Q: What surface of the target does this binder cover?

A: The target is the bacterial hydrogenase nickel incorporation protein HypA. The 87-residue minibinder pairs with a strand near its C-terminus, and covers the preceding loop and part of a helix. Nothing here is measured: all structures and effects on binding are computed predictions.

Q: The target sequence is: MHEASLMANLMRQITSLADVQQVSKVTGVHITLGALSHMSPDHLREHFVHAAQGTVAEGARLDIDARTDITEPQALDIRLDSIEVEGTP

The starting binder is: PPLPVRVRRVSPNRYLIEVDQEEKQRERRELAKLSRAEIVRLAREEGNSDADIERGWRVYDEVRRLAGNDPVALGNAILYIIRDARQ

Folding the sequences together gives this model.
């Protein structure tokens, strides 16, 4: 439940950014995993591939910064850092 | 409200949409100012049980122990209580 719920929230953030910015294609997504987030990079990639199907982010490269320092302020957070997009409207 | 972002061109037909981390940090600091009663009310509105909320406070206490009273860290823990404590 944790992982699917977290991925759904992350996908809502990505698609909301794409919609607000009126982009048609997301080619890259950069995510930081906090040390206490309890999400492995491998699991994030698997969830992302499935969740992105049929969306503007389908096929996008996923760049993951997996943090190991549990004392960082964002250690609990799964952070969408940026998306790369193509096509100026 | 939408995430605060900056848009940068990285090549003629490609753009980077970055989440504004300074603005996000400011929002987290504002969350850290919420009273316990307000946090519990918001968590209940999000569908968290009292048991979920109590677990969330244990996470909050551990964050405070590890990161001190850093308001960004506390704000993230508060968001966890409100949004994600149920499981």
């Amino acid at each position: 439940m944790h992982e699917a719920s977290l991925m759904a929230n992350l996908m809502r953030q990505i698609t909301s950014l794409a919609d607000v910015q009126q982009v048609s294609k997301v080619t890259g997504v950069h995510i930081t995993l906090g040390a206490l987030s309890h999400m492995s990079p491998d699991h994030l990639r698997e969830h992302f591939v499935h969740a992105a199907q049929g969306t503007v982010a389908e096929g996008a490269r996923l760049d993951i910064d997996a943090r190991t320092d549990i004392t960082e302020p964002q250690a609990l957070d799964i952070r969408l850092d940026s998306i790369e997009v193509e096509g100026t409207p | 409200p939408p995430l605060p972002v900056r848009v940068r061109r990285v090549s003629p037909n490609r753009y980077l949409i970055e989440v504004d981390q300074e603005e996000k940090q400011r929002e987290r600091r504002e969350l850290a100012k919420l009273s316990r009663a307000e946090i519990v009310r918001l968590a209940r509105e999000e569908g968290n049980s009292d048991a979920d909320i109590e677990r969330g406070w244990r996470v909050y206490d551990e964050v405070r122990r590890l990161a001190g009273n850093d308001p960004v860290a506390l704000g993230n823990a508060i968001l966890y209580i409100i949004r994600d404590a149920r499981q």

What happens in the first round, with binder edits I17K and N76F?

A: I17, in strand 2, pairs with the backbone of target I83 and packs against target Q21, I83 and V85. N76, in helix 4, hydrogen-bonds to the backbone of target P73. The predicted loss is large, with no reliable pose. A buried charge or a lost hydrogen bond could be responsible.

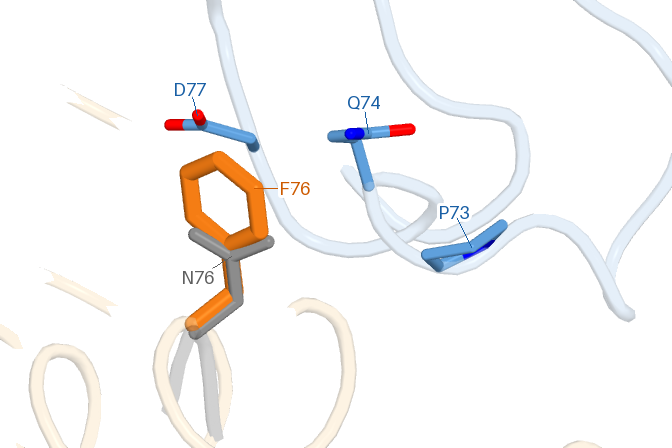
N76F overlaid on the earlier pose near target P73, Q74 and D77, with the old side chain gray, the new orange and target residues blue. Throughout, dashed lines are the polar contacts of just the one model drawn; some don't hold up in repeat predictions, and the text doesn't count them.

Q: What about L66G?

A: L66, in helix 3, rests on target I70. The edit is predicted to be neutral and is not kept. Glycine only grazes target T71, but new contacts elsewhere, including binder P2 with target V20, may compensate.

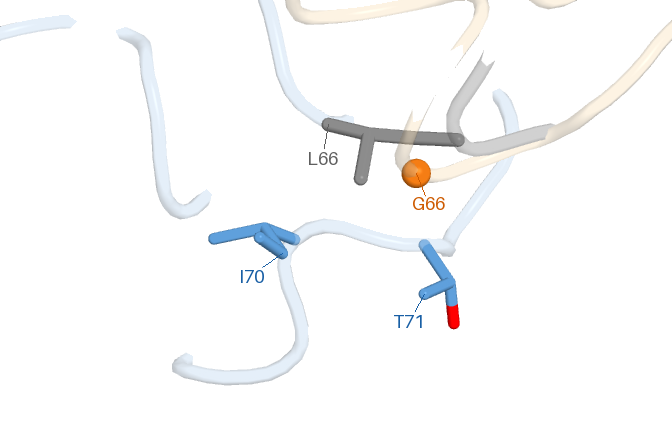
L66G beside target I70 and T71.

Q: And V7N with V63R?

A: V7, in strand 1, brushes target Q21, while V63, in helix 3, packs against target L76. The pair scores far below the start and cannot be placed with confidence. Arginine may suit that hydrophobic contact poorly, though neither edit is tested alone.

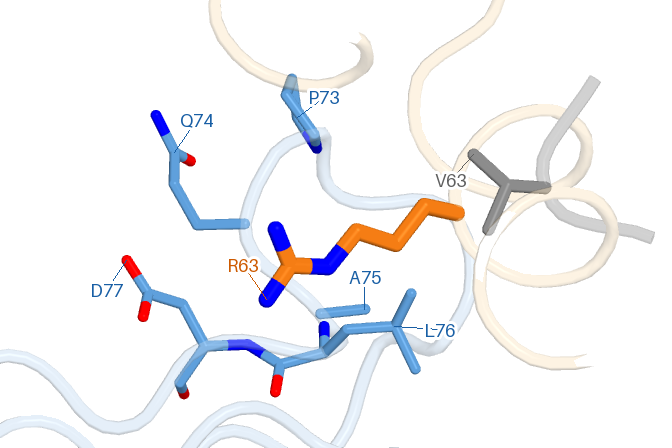
V63R overlaid on the earlier pose, near the target stretch from P73 to D77.

Q: What does Q21R do?

A: Binder Q21, in helix 1, lightly touches target R79, L80 and D81. Predicted binding is weaker, and the pose is uncertain. Possibly a neutral, polar side chain fits better beside target R79.

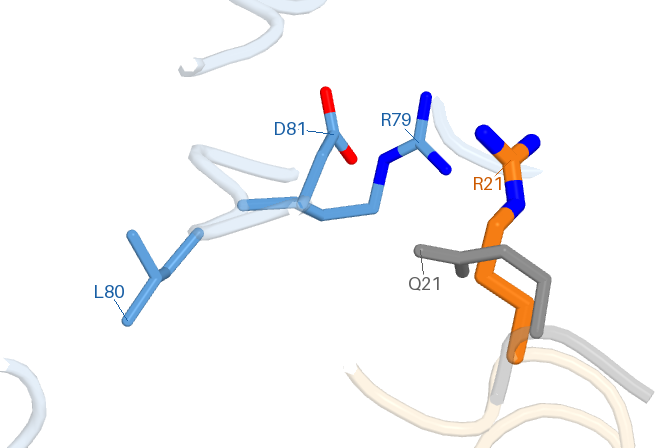
Q21R with target R79, L80 and D81.

Q: How do Y15W and K24L fare?

A: Y15, in strand 2, packs against target V85 and pairs with its backbone. K24, in helix 1, forms a salt bridge with target D77. The variant scores level with the start and is set aside. Tryptophan keeps both interactions, while leucine makes no lasting contact, suggesting that the lysine's bridge adds little.

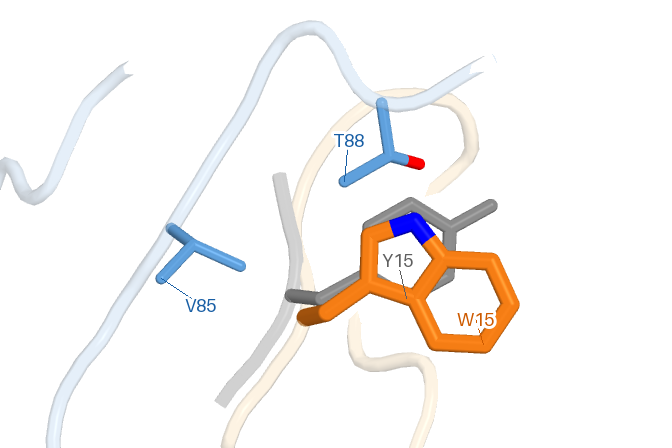
Y15W next to target V85 and T88.

Q: What about E18K with Q21V?

A: E18, in strand 2, lies against target S82, and binder Q21 skims target R79 to D81. This is a poorer predicted binder. With no dependable pose, the contacts cannot say whether the charge reversal or the lost amide matters more.

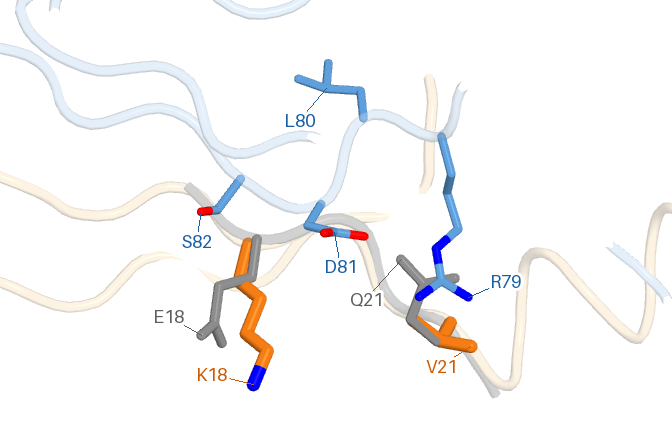
E18K and Q21V along target R79, L80, D81 and S82.

Q: And V63L with D70L?

A: V63 meets target L76, and D70, in a binder loop, meets target P73. Predicted binding is about unchanged, so the start stays. L63 now packs against target L36, L70 has no stable contact, and binder R28 replaces K24 in bridging to target D77. Position 63 seems to tolerate another hydrophobic residue.

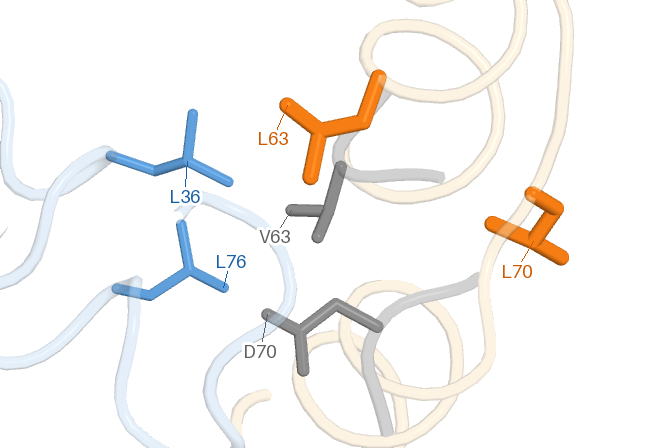
V63L and D70L with target L36 and L76, the old binder overlaid on the new pose.

Q: What happens with R14A?

A: R14, in strand 2, forms a salt bridge with target E84 but sits near the like charge of target R61. The edit is predicted to be deleterious. Alanine scarcely reaches target V85 and E86, and binder K24 loses its bridge. A longer side chain may be needed to cover this part of the strand.

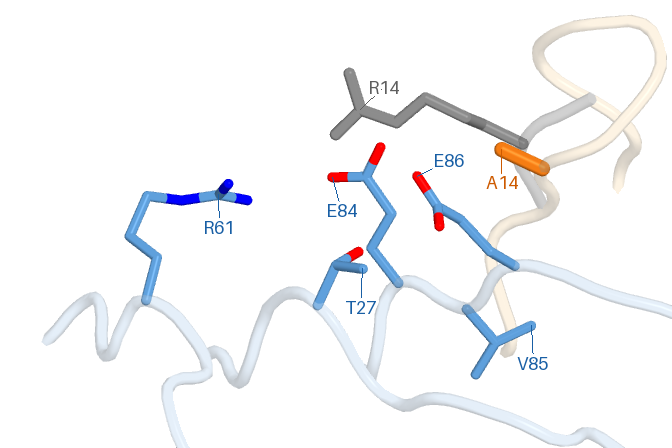
R14A among target T27, R61, E84, V85 and E86.

Q: What about Q87Y?

A: Q87, the binder's last residue, grazes target H2. There is no clear predicted gain or loss, and the edit is dropped. Y87 packs against target S5 and bonds to it through its backbone, and binder D84 bonds to target N9. Binder K24 loses its bridge, but the contacts don't clearly explain the tie.

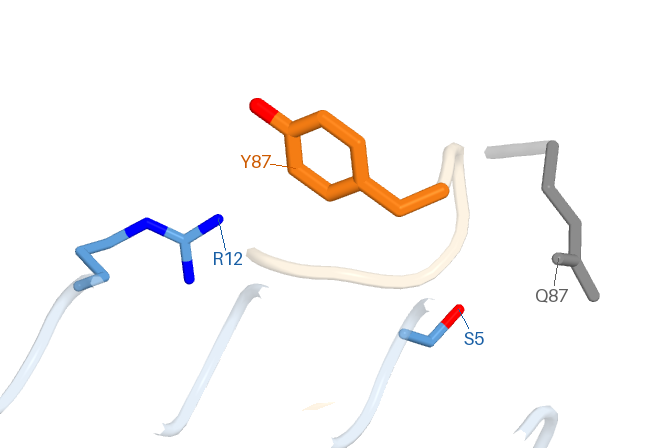
Q87Y near target S5 and R12, the old binder overlaid on the new pose.

Q: And A77I with R83Q?

A: Both are in helix 4, where A77 just reaches target L76 and R83 has no lasting contact. The pair is predicted to be neutral and is not carried forward. Neither new residue engages the target steadily, which probably explains it.

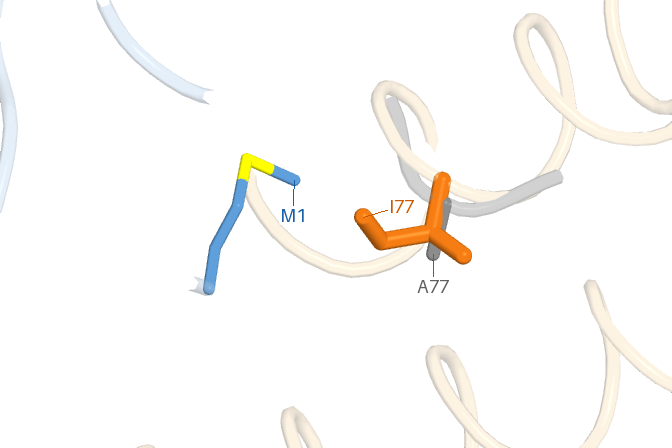
A77I with target M1, the old binder overlaid on the new pose.

Q: How do V19Y and A77Y fare?

A: V19, in strand 2, packs against target L80 and D81 and pairs with the latter's backbone. A77 brushes target L76. Predicted binding is far weaker, and no trustworthy pose emerges. Either ring may be too bulky, and one at position 19 could disturb the strand pairing.

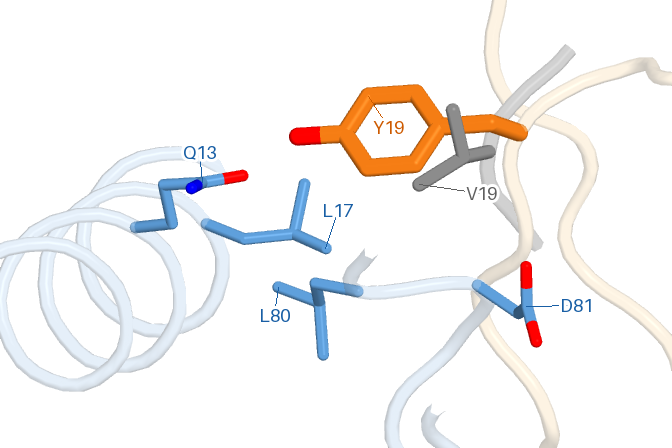
V19Y among target Q13, L17, L80 and D81.

Q: What about L16R with A73L?

A: L16, in strand 2, rests on target S82, and A73, in helix 4, on target P73. The variant scores below the start. R16 keeps its packing and adds a salt bridge to target E84, but L73 hardly touches the proline and binder K24 loses its bridge. Leucine may be too large there, though the edits are not separated.

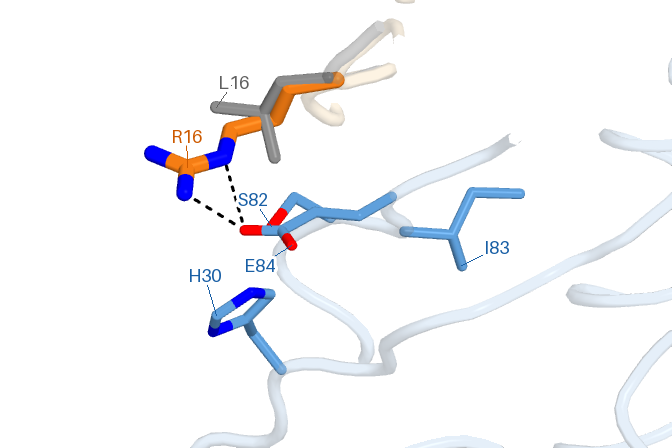
L16R beside target H30, S82, I83 and E84.

Q: What does D84E do?

A: Binder D84, in helix 4, has no stable target contact. The edit is predicted to be beneficial, giving a new best design so far. Glutamate just reaches target H2, while binder P2 gains packing with target V20 and binder L66 with target T71. The extra reach, or a small shift in seating, may help.

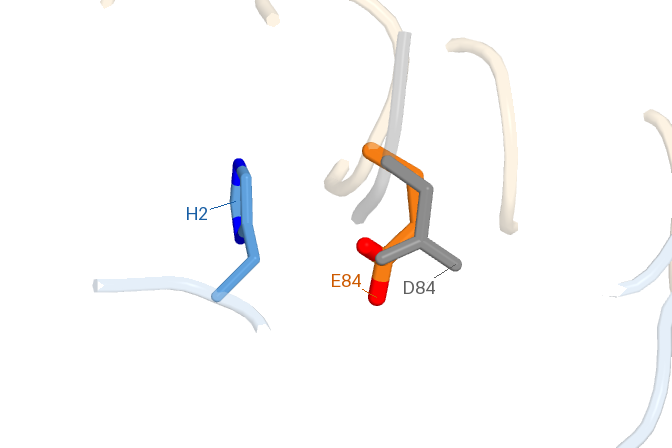
D84E near target H2, the old binder overlaid on the new pose.

Q: On that design, what about K24R with K33R?

A: Both are in helix 1: K24 bridges to target D77, and K33 has no lasting contact. The predicted gain is large, and both edits join the best design so far. R24 keeps the bridge, hydrogen-bonds to the backbone of target I78 and packs against target R79. Binder R28 and N76 also gain contacts with target D77. Arginine's broad guanidinium can serve several partners at once, so R24 is the likelier cause, as R33 stays unengaged, but this round does not isolate it.

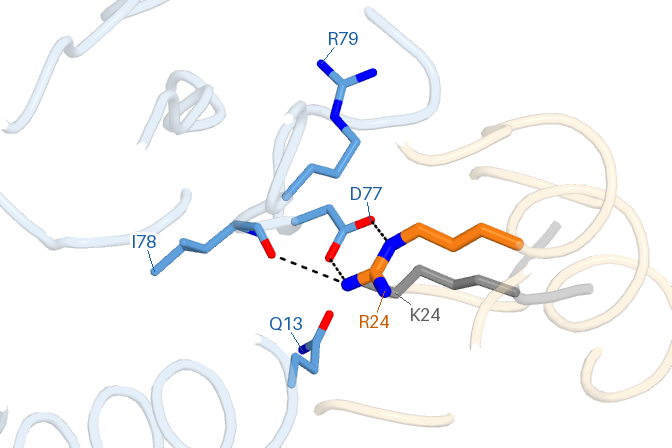
K24R with target Q13, D77, I78 and R79.

Q: And R24D with R83L?

A: R24 holds target D77, I78 and R79, while R83 has no steady partner. The pair scores far below the best design so far. Neither new residue keeps a target contact. Aspartate is short and probably repelled by target D77, although a share for R83L cannot be excluded.

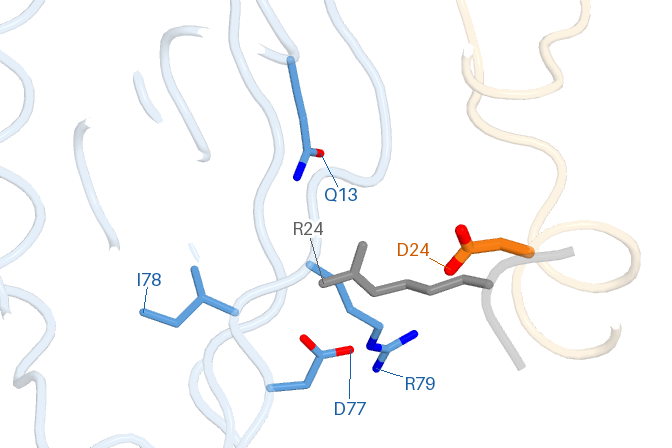
R24D with target Q13, D77, I78 and R79.

Q: What happens with R14M and E84D?

A: R14 bridges to target E84 near target R61, and the binder's own E84 now packs against target H2. Together the edits are predicted to be neutral, and neither is kept. M14 brushes target T27, E84 and V85, and D84 loses contact. Methionine may offset the missing bridge by retaining length while removing repulsion. The contacts don't explain why undoing D84E shows no net cost here.

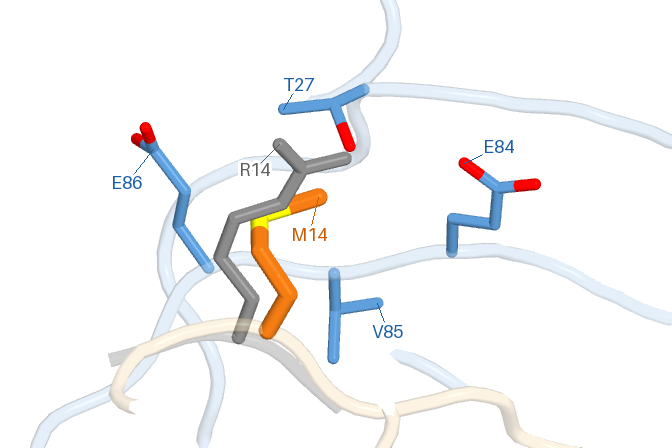
R14M among target T27, E84, V85 and E86.

Q: What about Q25N?

A: Q25, in helix 1, only grazes target Q74. The result is a far poorer predicted binder. N25 has no steady contact, and binder R24 loses its bond to target I78 and lies near the like charge of target R79. The shorter side chain may act indirectly, by unsettling its neighbour.

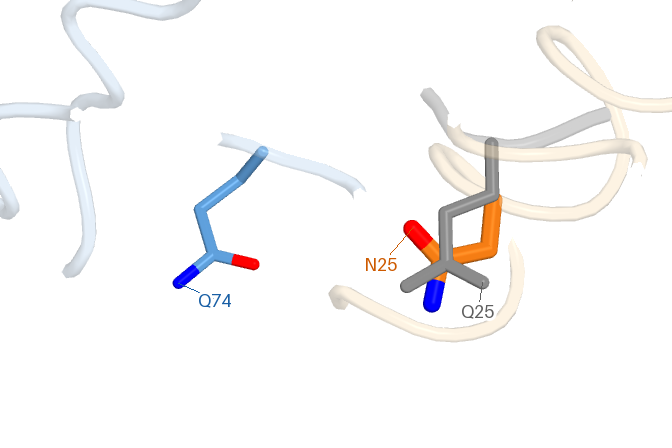
Q25N beside target Q74.

Q: Which design is best overall?

A: The one carrying D84E, K24R and K33R, which scores far above the start and has a confidently predicted interface: PPLPVRVRRVSPNRYLIEVDQEERQRERRELARLSRAEIVRLAREEGNSDADIERGWRVYDEVRRLAGNDPVALGNAILYIIREARQ

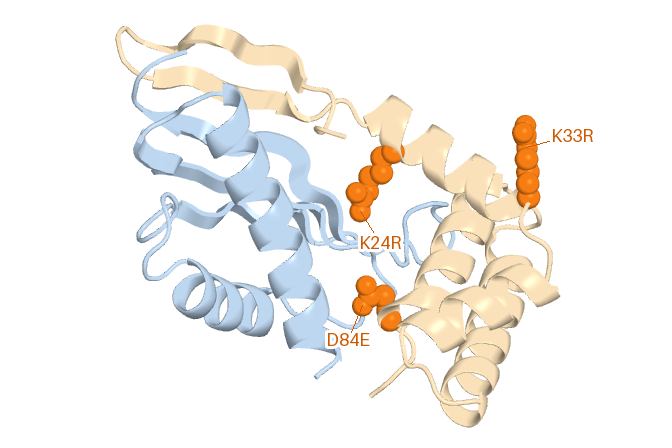
The final complex, with the target pale blue, the binder pale orange and side chains that differ from the start as orange spheres.

Q: What does this target want from a binder?

A: The predictions favor backbone pairing between binder N13, Y15, I17 and V19 and target G87, V85, I83 and D81. Aliphatic side chains suit positions 17 and 19, an aromatic suits 15, and 14 appears to need length more than charge. Binder V59 and V63 give hydrophobic cover to target L76, while V72, a small A73 and a hydrogen-bonding N76 meet target P73.

They also favor arginine at 24, joined by binder R28 at target D77, with glutamine retained at 21 and 25. Glutamate at 84 helps in one setting, but may be dispensable.

They argue against shortening positions 14 or 25 and against arginine at 21. Less certainly, because the evidence comes from paired edits, they disfavor an acid at 24, positive charge at 17 or 63, and bulky residues at 19, 73 or 76.